# Fitting an antibody to an acidic helix of LMHCC_1068

The binder covered a helix and a neighbouring loop of the UPF0473 protein LMHCC_1068, from Listeria monocytogenes serotype 4a. On this surface, aspartates and glutamates lay beside a hydrophobic patch of tryptophan, leucine and isoleucine.

Target sequence: MAEEHNHNHEEENIIWITNEEGKEEAYEILFDFDSKDFDKSYVLYFPAGKGEDEEIEILASSYIQDEEGKQGQLKPVETDEEWDMIEEILATFLADEDEE

Starting antibody Fv: VH: QVQLVQSGAEVKKPGASVKVSCKGSGYNFTASRMHWVRQAPGQRLEWIGEIRILRNKTYYNQKFKGRVTLTVDISASTAYMELSSLRSEDTAVYYCARAQLLEGGLWAMDVWGQGTLVTVSS VL: DVVMTQSPLSLPVTPGEPASISCRSSQSLDDSDDNSYLNWYLQKPGQSPQLLIYGGSNRFSGVPDRFSGSGSGTDFTLKISRVEAEDVGVYYCMQSLRGSSTFGQGTKVEIK

Structure prediction before any mutation:
Amino acid sequence: MAEEHNHNHEEENIIWITNEEGKEEAYEILFDFDSKDFDKSYVLYFPAGKGEDEEIEILASSYIQDEEGKQGQLKPVETDEEWDMIEEILATFLADEDEE
Amino acid sequence: QVQLVQSGAEVKKPGASVKVSCKGSGYNFTASRMHWVRQAPGQRLEWIGEIRILRNKTYYNQKFKGRVTLTVDISASTAYMELSSLRSEDTAVYYCARAQLLEGGLWAMDVWGQGTLVTVSS
Amino acid sequence: DVVMTQSPLSLPVTPGEPASISCRSSQSLDDSDDNSYLNWYLQKPGQSPQLLIYGGSNRFSGVPDRFSGSGSGTDFTLKISRVEAEDVGVYYCMQSLRGSSTFGQGTKVEIK
């Protein structure tokens, strides 16, 4: 009798980014959110394969959802107002995690 | 607990550069801002600049623009301030200070390093 | 550049009596969200500065309630309702409008 349950669910939280050398690097999504004020979506992420570690390198990008409702191409966050929002949401997210 | 530990005292000649390090611990380094502040002997506190770490964006006091560079090494949870073309007037204690987002969406420097004395003399 | 002016620059006090420190800015520190970008710091002798008040009037965690901040626009006040010996040091106001920060000259509080 064979066990048929495979555990690939963690790959659903992975994005791949091509570095300057042309190699794809994996990143884990910390969280994402939508903003109606800016009519964009945002994702915060960090390099995959790091152990759980308070000193993770967190990155942020914007995107527009594609026709299938998934992340489109990641773009730089451009305005001070967008960055202020992202910093505030990240601070809230991290405070909630510490309470658990 | 939350700590900022700075590199040790430096003695430099005029025209040299100095790079002061500030290692943070006990908090998420990326989700904060790092300020640099100096105090010459008997003088008031003087803001040098800040780095907003998540966005990797620096702001400088115009007095120092062109001579100061603020950087971070996130994997080492360490901020750096480099000041070039040193003059005797740059003799001061240099502080790093973490800013965190507090209630009402307000940032404030709530944790300070111990200070690094930089002495510029011929 | 925003100029920050404190008064008095020296404030000898008797323990148990109130103290008041004024901070004036050359331009308004309020923004469109009714925030005041004005913080107060204390530097005790031989120590690094410590945060007392943020946003004009908010006491930082662990700061005794004898400290209070008030004001808006260009005029701000720090009050100590009953000065204690451990309150000696130099008090600084600091503005932090977007991308710029400036300290006042400092007010030295000492026991007379």

The target's helical contribution ran from D80 to L94, and its loop from E55 to I58. Numbering is sequential along each chain and follows no antibody scheme. All structures and outcomes were computed, and none was measured in an experiment. Each mutant was made from the best design so far, the incumbent, and compared with it.

## 1. Heavy-chain N28R + R33Y + R55E + light-chain R98N

Before these swaps, heavy-chain N28 rested on target L94, and heavy-chain R33 and R55 formed salt bridges with target E87 and D80, respectively. The latter arginine also lay against target W83, while light-chain R98 had no lasting contact.

Predicted binding was far weaker, and the mutant could not be placed reliably on the target. Removing arginines and adding a carboxylate probably suited this acidic surface badly, though no single swap could be blamed.

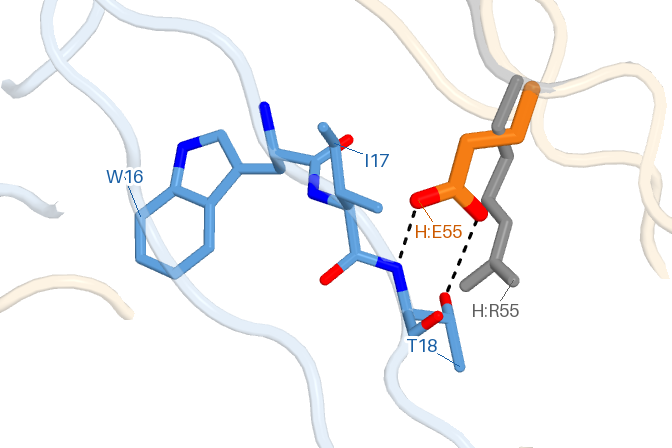
Heavy-chain R55E, with the old binder overlaid on the new pose, showing the old side chain in gray, the new one in orange and target W16, I17 and T18 in blue. Each close-up shows one of several predicted models, with close polar atoms joined by dashes; a bond that most other predictions lack is treated as absent in the text.

## 2. Heavy-chain G26N + N28H + L54W + W107H

Heavy-chain L54 sat among target I58, W83, E87 and L90. Heavy-chain N28 and W107 touched target L94 and E87, respectively, and heavy-chain G26 had no stable partner.

This mutant was a much poorer predicted binder, with no trustworthy binding pose. Tryptophan may have been too bulky for the leucine's site, but the other swaps could equally have contributed.

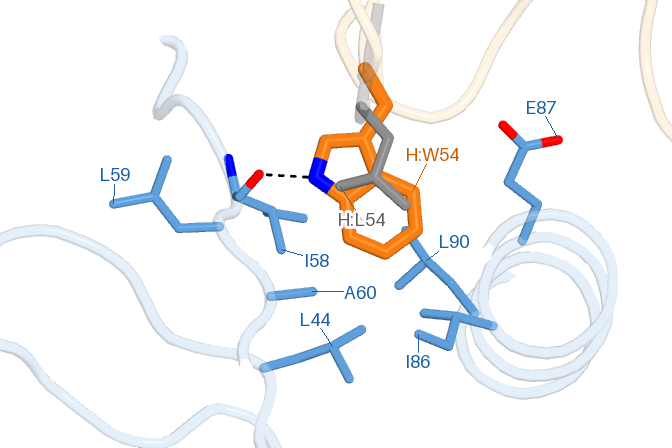
Heavy-chain L54W with target L44, I58, I86, E87 and L90 among the residues shown.

## 3. Light-chain R98N

Light-chain R98, which made no regular contact with the target, was now replaced alone. Predicted binding was essentially unchanged, and the starting design stayed. The asparagine found no partner either, suggesting that the heavy-chain swaps had caused the loss in mutant 1.

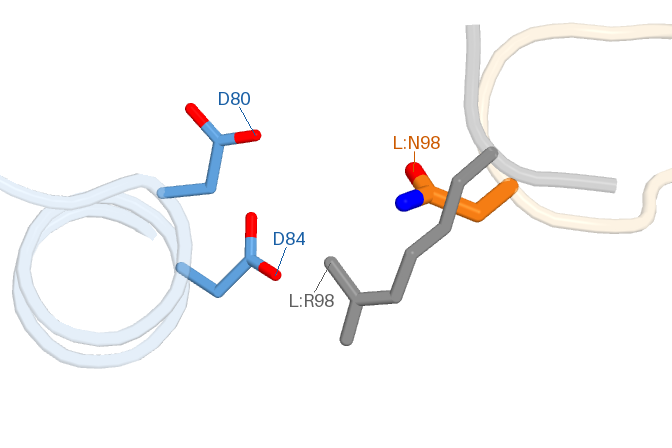
Light-chain R98N with target D80 and D84.

## 4. Heavy-chain N28L + L54F + light-chain G56A

Heavy-chain N28 lay on target L94, heavy-chain L54 occupied the hydrophobic patch, and light-chain G56 had no steady contact.

The mutant was a comparable predicted binder and was not kept. The new leucine still touched target L94, while the phenylalanine retained its predecessor's contacts and reached target L44 and I86. Heavy-chain R55 and K57 gained salt bridges to target D84 and D80. The patch apparently had room for a phenyl ring, but the added contacts brought no net benefit.

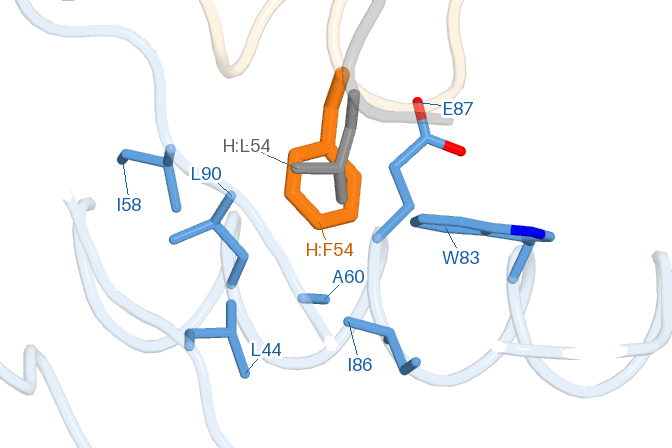
Heavy-chain L54F with target L44, I58, A60, W83, I86, E87 and L90.

## 5. Light-chain R98Y

An aromatic ring took the place of the unengaged light-chain R98. It made no real difference to predicted binding, so the incumbent remained. Like asparagine, tyrosine formed no lasting contact, which suggested that this side chain contributed little directly.

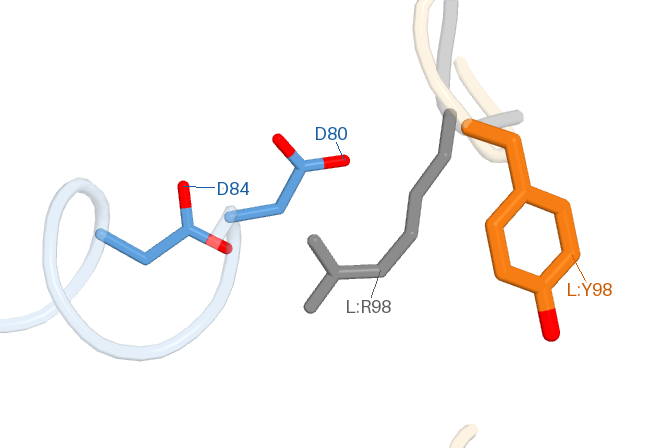
Light-chain R98Y with target D80 and D84.

## 6. Heavy-chain N28L + F29K + R52K + W107Y

Heavy-chain N28 and W107 rested on target L94 and E87. Heavy-chain F29 only grazed target E55, as heavy-chain R52 did target D84 and E87.

Predicted binding became much weaker, and no dependable pose emerged. Since heavy-chain N28L had been tolerated in mutant 4, suspicion fell on the other swaps. A phenylalanine at this point in CDR-H1 commonly supports the loop from within, so lysine may have disturbed its shape, although that swap was not isolated.

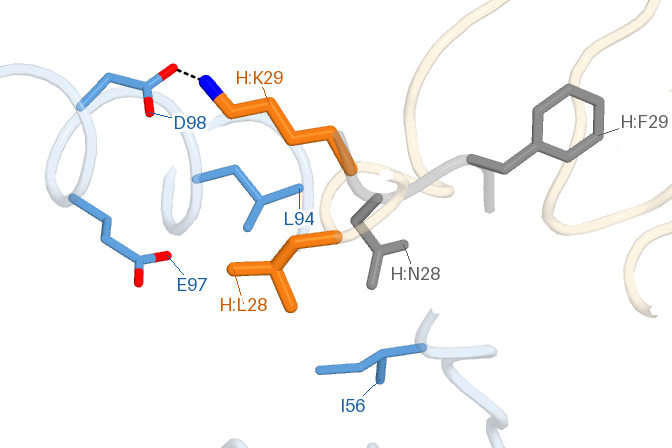
Heavy-chain N28L + F29K with target I56, L94, E97 and D98, the old binder overlaid on the new pose.

## 7. Heavy-chain Y59H

Heavy-chain Y59, in CDR-H2, had no persistent target contact. With histidine there, predicted binding stayed level, and the swap was dropped. The histidine was also unengaged. A hydrogen bond from heavy-chain framework residue S77 to target E55 disappeared, apparently at little cost.

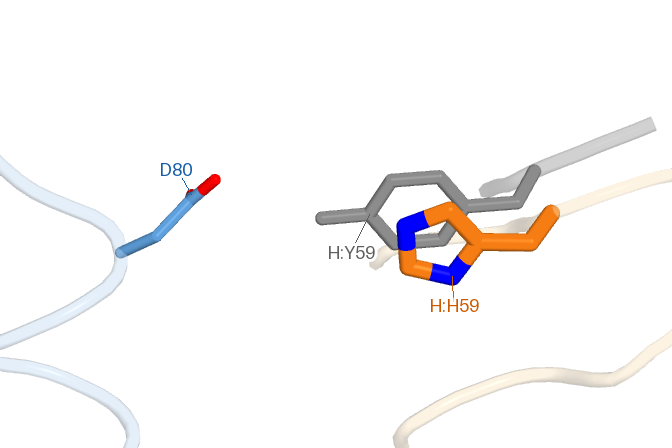
Heavy-chain Y59H with target D80.

## 8. Heavy-chain R33I

Heavy-chain R33, in CDR-H1, formed a salt bridge with target E87. The isoleucine mutant was neither a better nor a poorer predicted binder, and the incumbent stood.

Isoleucine made no stable contact, but heavy-chain R55 picked up salt bridges to target D84 and E87. Light-chain R98 also met target D80, while heavy-chain L54 lost target L90. One arginine seemed able to cover for another along the acidic helix.

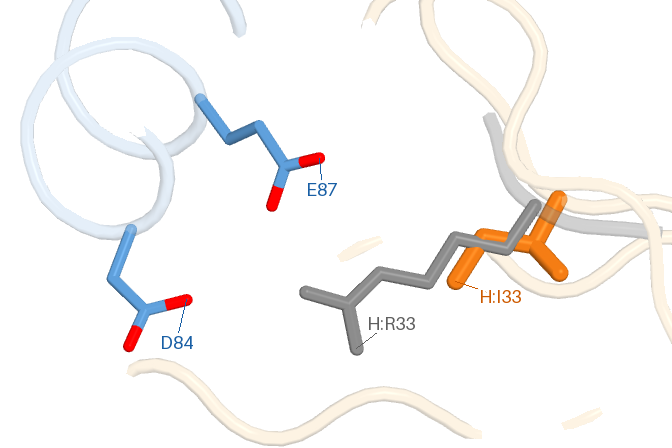
Heavy-chain R33I with target D84 and E87.

## 9. Heavy-chain N28T

Heavy-chain N28, in CDR-H1, lay against target L94 at one end of the site. Threonine gave a better predicted binder, which became the incumbent.

It touched the same leucine, so the contacts did not explain the gain. Its compact, methyl-bearing side chain may have suited that spot or the shape of the loop.

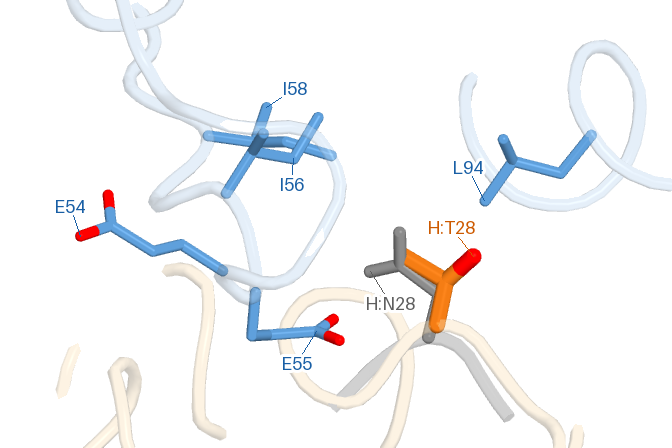
Heavy-chain N28T with target E54, E55, I56, I58 and L94.

## 10. Heavy-chain W107Y

In CDR-H3, heavy-chain W107 leaned on target E87. Predicted binding was stronger with tyrosine, and the swap was carried forward.

The tyrosine hydrogen-bonded to target E87. Heavy-chain R55 gained salt bridges to target D84 and E87, and heavy-chain K57 to target D80. In exchange, heavy-chain F29, R33 and L54 lost contacts with target E55, D84 and L90, respectively. The new hydrogen bond plausibly helped, though its effect could not be separated from this rearrangement.

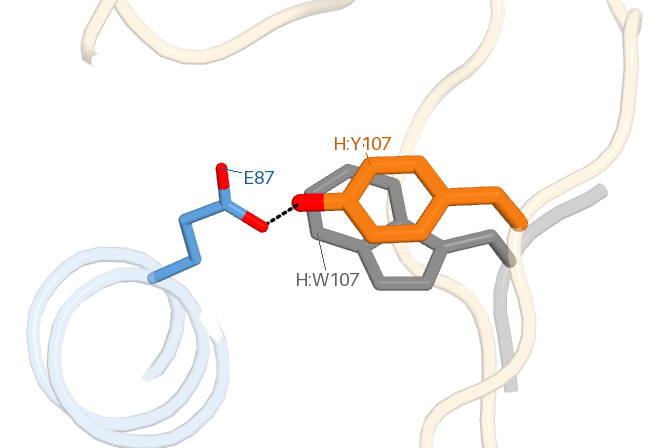
Heavy-chain W107Y with target E87.

## 11. Heavy-chain G105K

Heavy-chain G105, also in CDR-H3, had no steady partner. Lysine left predicted binding about where it was and was not adopted.

It lay against target E88 without forming a salt bridge, and heavy-chain T28 and T30 gained contacts with target I58. Placing a positive charge near an acid was evidently not enough here.

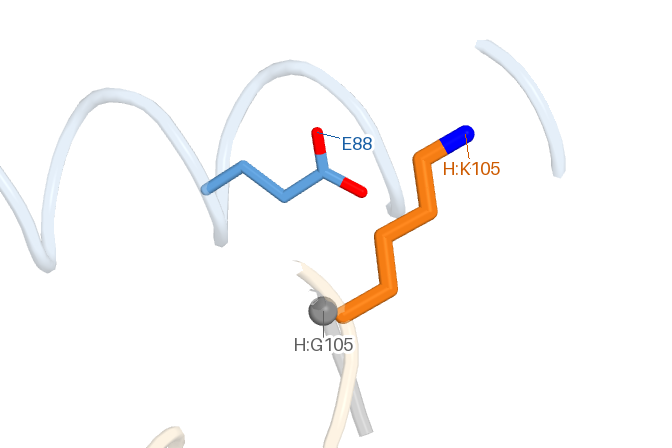
Heavy-chain G105K with target E88.

## 12. Heavy-chain T30Q + G104M + G105K + Y107W

Heavy-chain T30 hydrogen-bonded to the backbone of target I56 and touched target I58. Neither glycine was engaged, and heavy-chain Y107 held its hydrogen bond to target E87.

The combination was a better predicted binder and took over as incumbent. Glutamine lay along target E57 and I58 and hydrogen-bonded to the latter's backbone. Methionine settled against target E88, which the lysine only brushed, and the restored tryptophan rested on target E87. Heavy-chain R52 paired with target D84 and heavy-chain L54 regained target L90, while the salt bridges gained in mutant 10 vanished.

Lysine alone had been neutral and tyrosine had outperformed tryptophan, so the longer reach of glutamine or methionine was a plausible cause. Neither was tested alone.

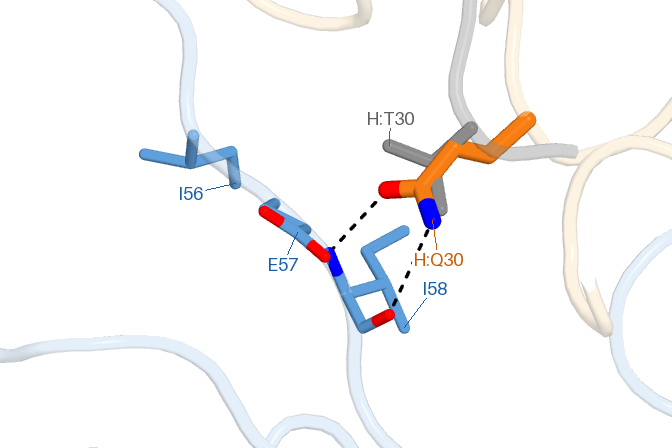
Heavy-chain T30Q with target I56, E57 and I58.

## 13. Heavy-chain R55H

Heavy-chain R55, in CDR-H2, lay against target D80 and W83 and formed a salt bridge with the aspartate. Predicted binding held steady with histidine, and the incumbent kept its arginine.

The histidine touched only target W83, but heavy-chain K57 took over the salt bridge to target D80. That handover probably cushioned the loss.

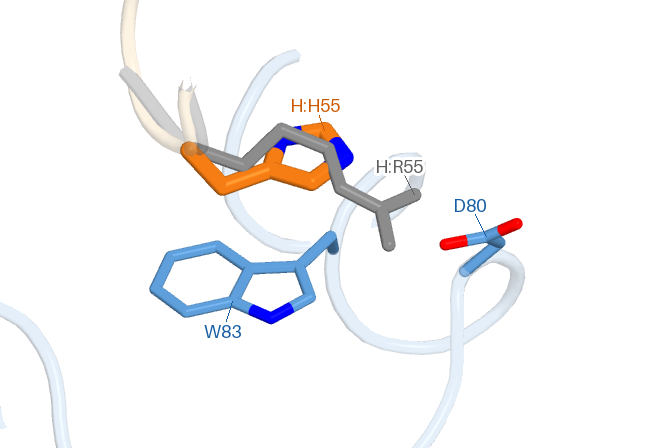
Heavy-chain R55H with target D80 and W83.

## 14. Heavy-chain I53P + light-chain D30V + light-chain G99Y

These swaps fell in CDR-H2, CDR-L1 and CDR-L3, all at residues without lasting target contacts. The result was a slightly better predicted binder, and all were retained.

The new residues did not engage the target either, but heavy-chain R52 gained a salt bridge to target E87. The adjacent proline may have oriented that arginine, or removing an aspartate may have eased repulsion from the acidic target. Their separate effects remained unknown.

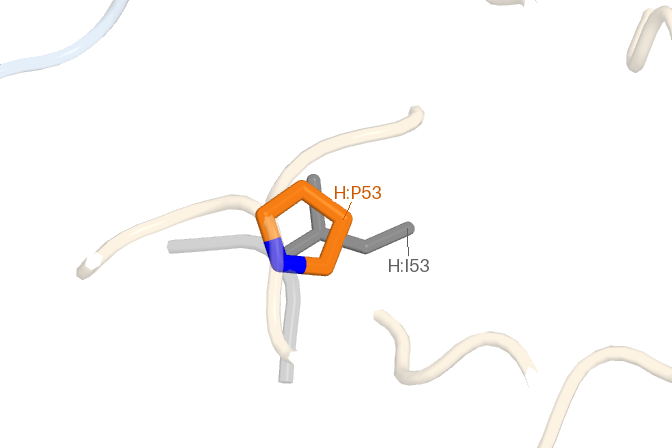
Heavy-chain I53P, with no target residue near enough to be shown.

## 15. Light-chain R98P

Light-chain R98 still lacked a stable partner, but now sat next to the new tyrosine. Proline made predicted binding slightly stronger and joined the incumbent.

Although the proline made no steady contact itself, light-chain Y99 now rested on target D80 and hydrogen-bonded to target D84. Heavy-chain R52 also settled against target E87. Proline restricts the backbone and may have positioned its neighbour. The neutral asparagine and tyrosine swaps at this position had been made while that neighbour was still glycine.

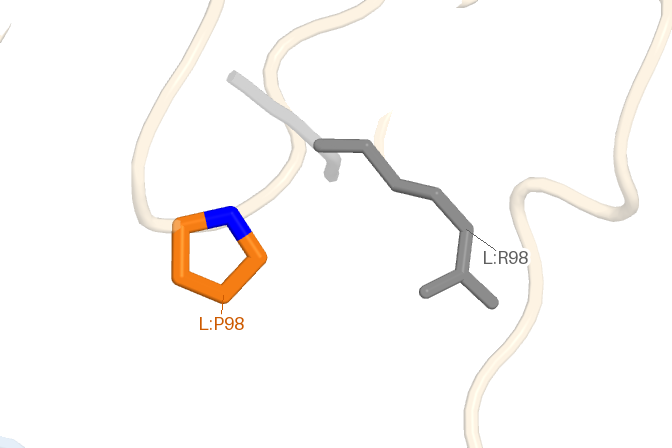
Light-chain R98P, with the old binder overlaid on the new pose and no target residue near enough to be shown.

## 16. Heavy-chain R55M

Heavy-chain R55 still paired with target D80 and lay on target W83. Methionine produced a poorer predicted binder and was rejected.

It touched target W83 and E87, while heavy-chain R52 lost its hold on that glutamate. Heavy-chain K57 again took over target D80, as it had with the tolerated histidine, so losing the original salt bridge could not be the whole explanation. A side chain unable to donate hydrogen bonds may have fitted badly among these carboxylates.

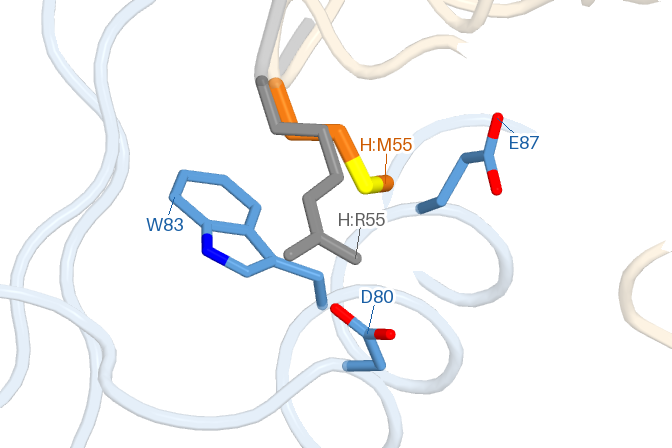
Heavy-chain R55M with target D80, W83 and E87.

## 17. Heavy-chain R55W + L101Q + M104D + K105R

Heavy-chain R55 contacted target D80 and W83, and heavy-chain L101 covered target E88 and A91. Heavy-chain M104 also rested on target E88, which heavy-chain K105 scarcely reached.

Overall, predicted binding was much the same, and the incumbent stayed. Tryptophan hydrogen-bonded to target D80 and lay on target W83 and E87. Glutamine kept target A91 and hydrogen-bonded to target T92 and the backbone of target E88, whose side chain paired with the new arginine. However, the aspartate found no partner, heavy-chain R52 lost target E87, and heavy-chain L54 lost target I58. Gains and losses may have cancelled.

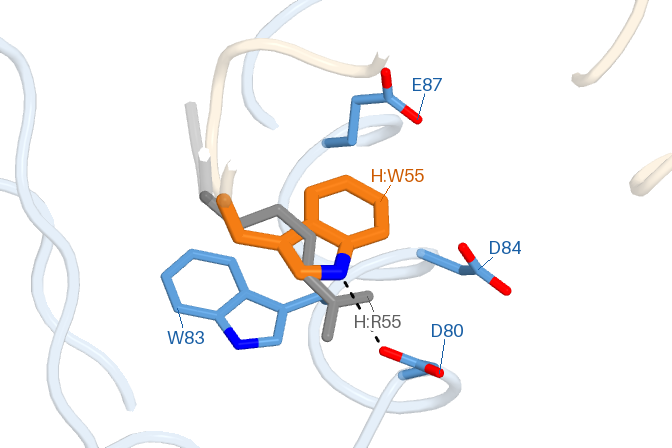
Heavy-chain R55W with target D80, W83, D84 and E87.

## 18. Heavy-chain L54I + M104G + light-chain Y99G + S101V

Heavy-chain L54 sat among target I58, W83, E87 and L90, and heavy-chain M104 touched target E88. Light-chain Y99 engaged target D80 and D84, whereas light-chain S101 had no regular contact.

Predicted binding was weaker, so none of the swaps was kept. Isoleucine missed target L90, and neither the glycines nor the valine engaged the target. Heavy-chain R52 lost its salt bridge to target E87, though heavy-chain K105 moved onto target E88. Stripping away the methionine and tyrosine probably contributed, but the blame could not be apportioned.

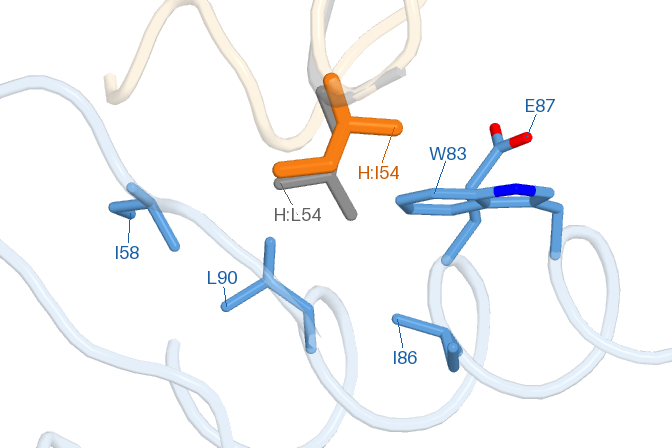
Heavy-chain L54I with target I58, W83, I86, E87 and L90.

## 19. Heavy-chain R33I

The swap from mutant 8 recurred in the current incumbent, where heavy-chain R33 still paired with target E87. This time it gave a slightly better predicted binder and was kept.

Isoleucine again made no stable contact. Heavy-chain R55 added salt bridges to target D84 and E87, and heavy-chain K57 paired with target D80. With heavy-chain R52 now also serving target E87, the old arginine may have become redundant and crowded the other positive charges.

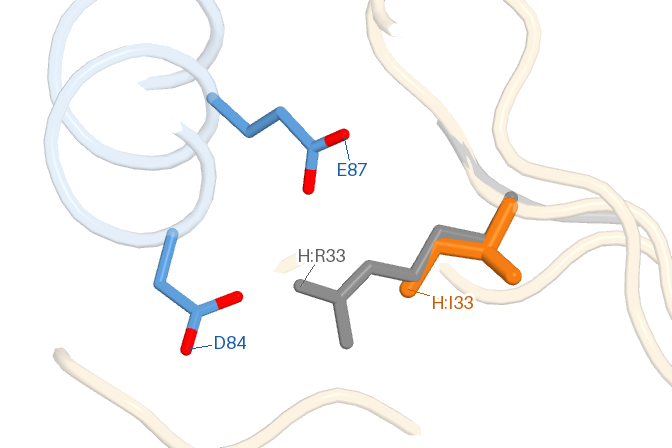
Heavy-chain R33I with target D84 and E87.

## The final design and what the target favored

Mutant 19 was the best design overall and a far better predicted binder than the start. It carried heavy-chain N28T + T30Q + R33I + I53P + G104M + G105K and light-chain D30V + R98P + G99Y, and its interface was modelled with confidence.

Final sequence: VH: QVQLVQSGAEVKKPGASVKVSCKGSGYTFQASIMHWVRQAPGQRLEWIGEIRPLRNKTYYNQKFKGRVTLTVDISASTAYMELSSLRSEDTAVYYCARAQLLEMKLWAMDVWGQGTLVTVSS VL: DVVMTQSPLSLPVTPGEPASISCRSSQSLVDSDDNSYLNWYLQKPGQSPQLLIYGGSNRFSGVPDRFSGSGSGTDFTLKISRVEAEDVGVYYCMQSLPYSSTFGQGTKVEIK

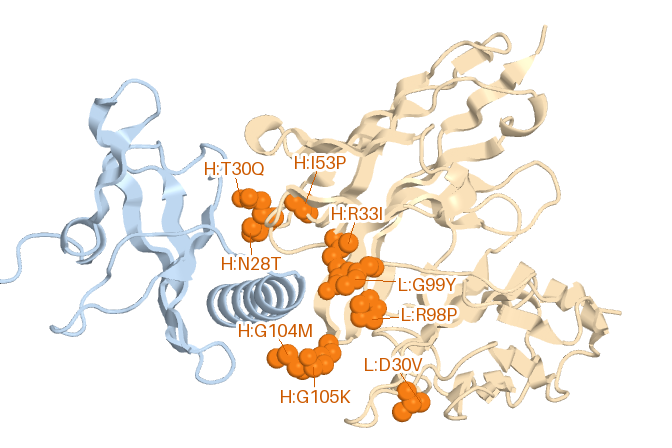
The whole final complex, with the target in pale blue, the binder in pale orange and the side chains that differ from the start as orange spheres.

Against the target's acidic D80, D84 and E87, the predictions favored well-placed positive charges and hydrogen-bond donors. Heavy-chain R52, R55 and K57 supplied the salt bridges, and heavy-chain Y59 and light-chain Y99 the hydrogen bonds. An aromatic residue at heavy-chain 107 met target E87, with tyrosine preferred in the one direct comparison and tryptophan present in the final design. Placement seemed to matter more than total charge, since removing heavy-chain R33 and putting proline in place of light-chain R98 each helped slightly.

On the hydrophobic side, the predictions favored modest side chains: heavy-chain L54 among target I58, W83 and L90, and heavy-chain T28 on target L94, with the unchanged heavy-chain A31 on target L90. At the margins, heavy-chain Q30 offered a hydrogen bond to the target loop's backbone and heavy-chain I74 lay on target E57, while the nonpolar heavy-chain L101 and M104 covered the area around target E88.

The predictions disfavored methionine at heavy-chain 55. They also argued, less specifically, against combinations that put glutamate there, placed tryptophan or isoleucine at heavy-chain 54, replaced heavy-chain F29 and R52 with lysine, or cut heavy-chain M104 and light-chain Y99 back to glycine.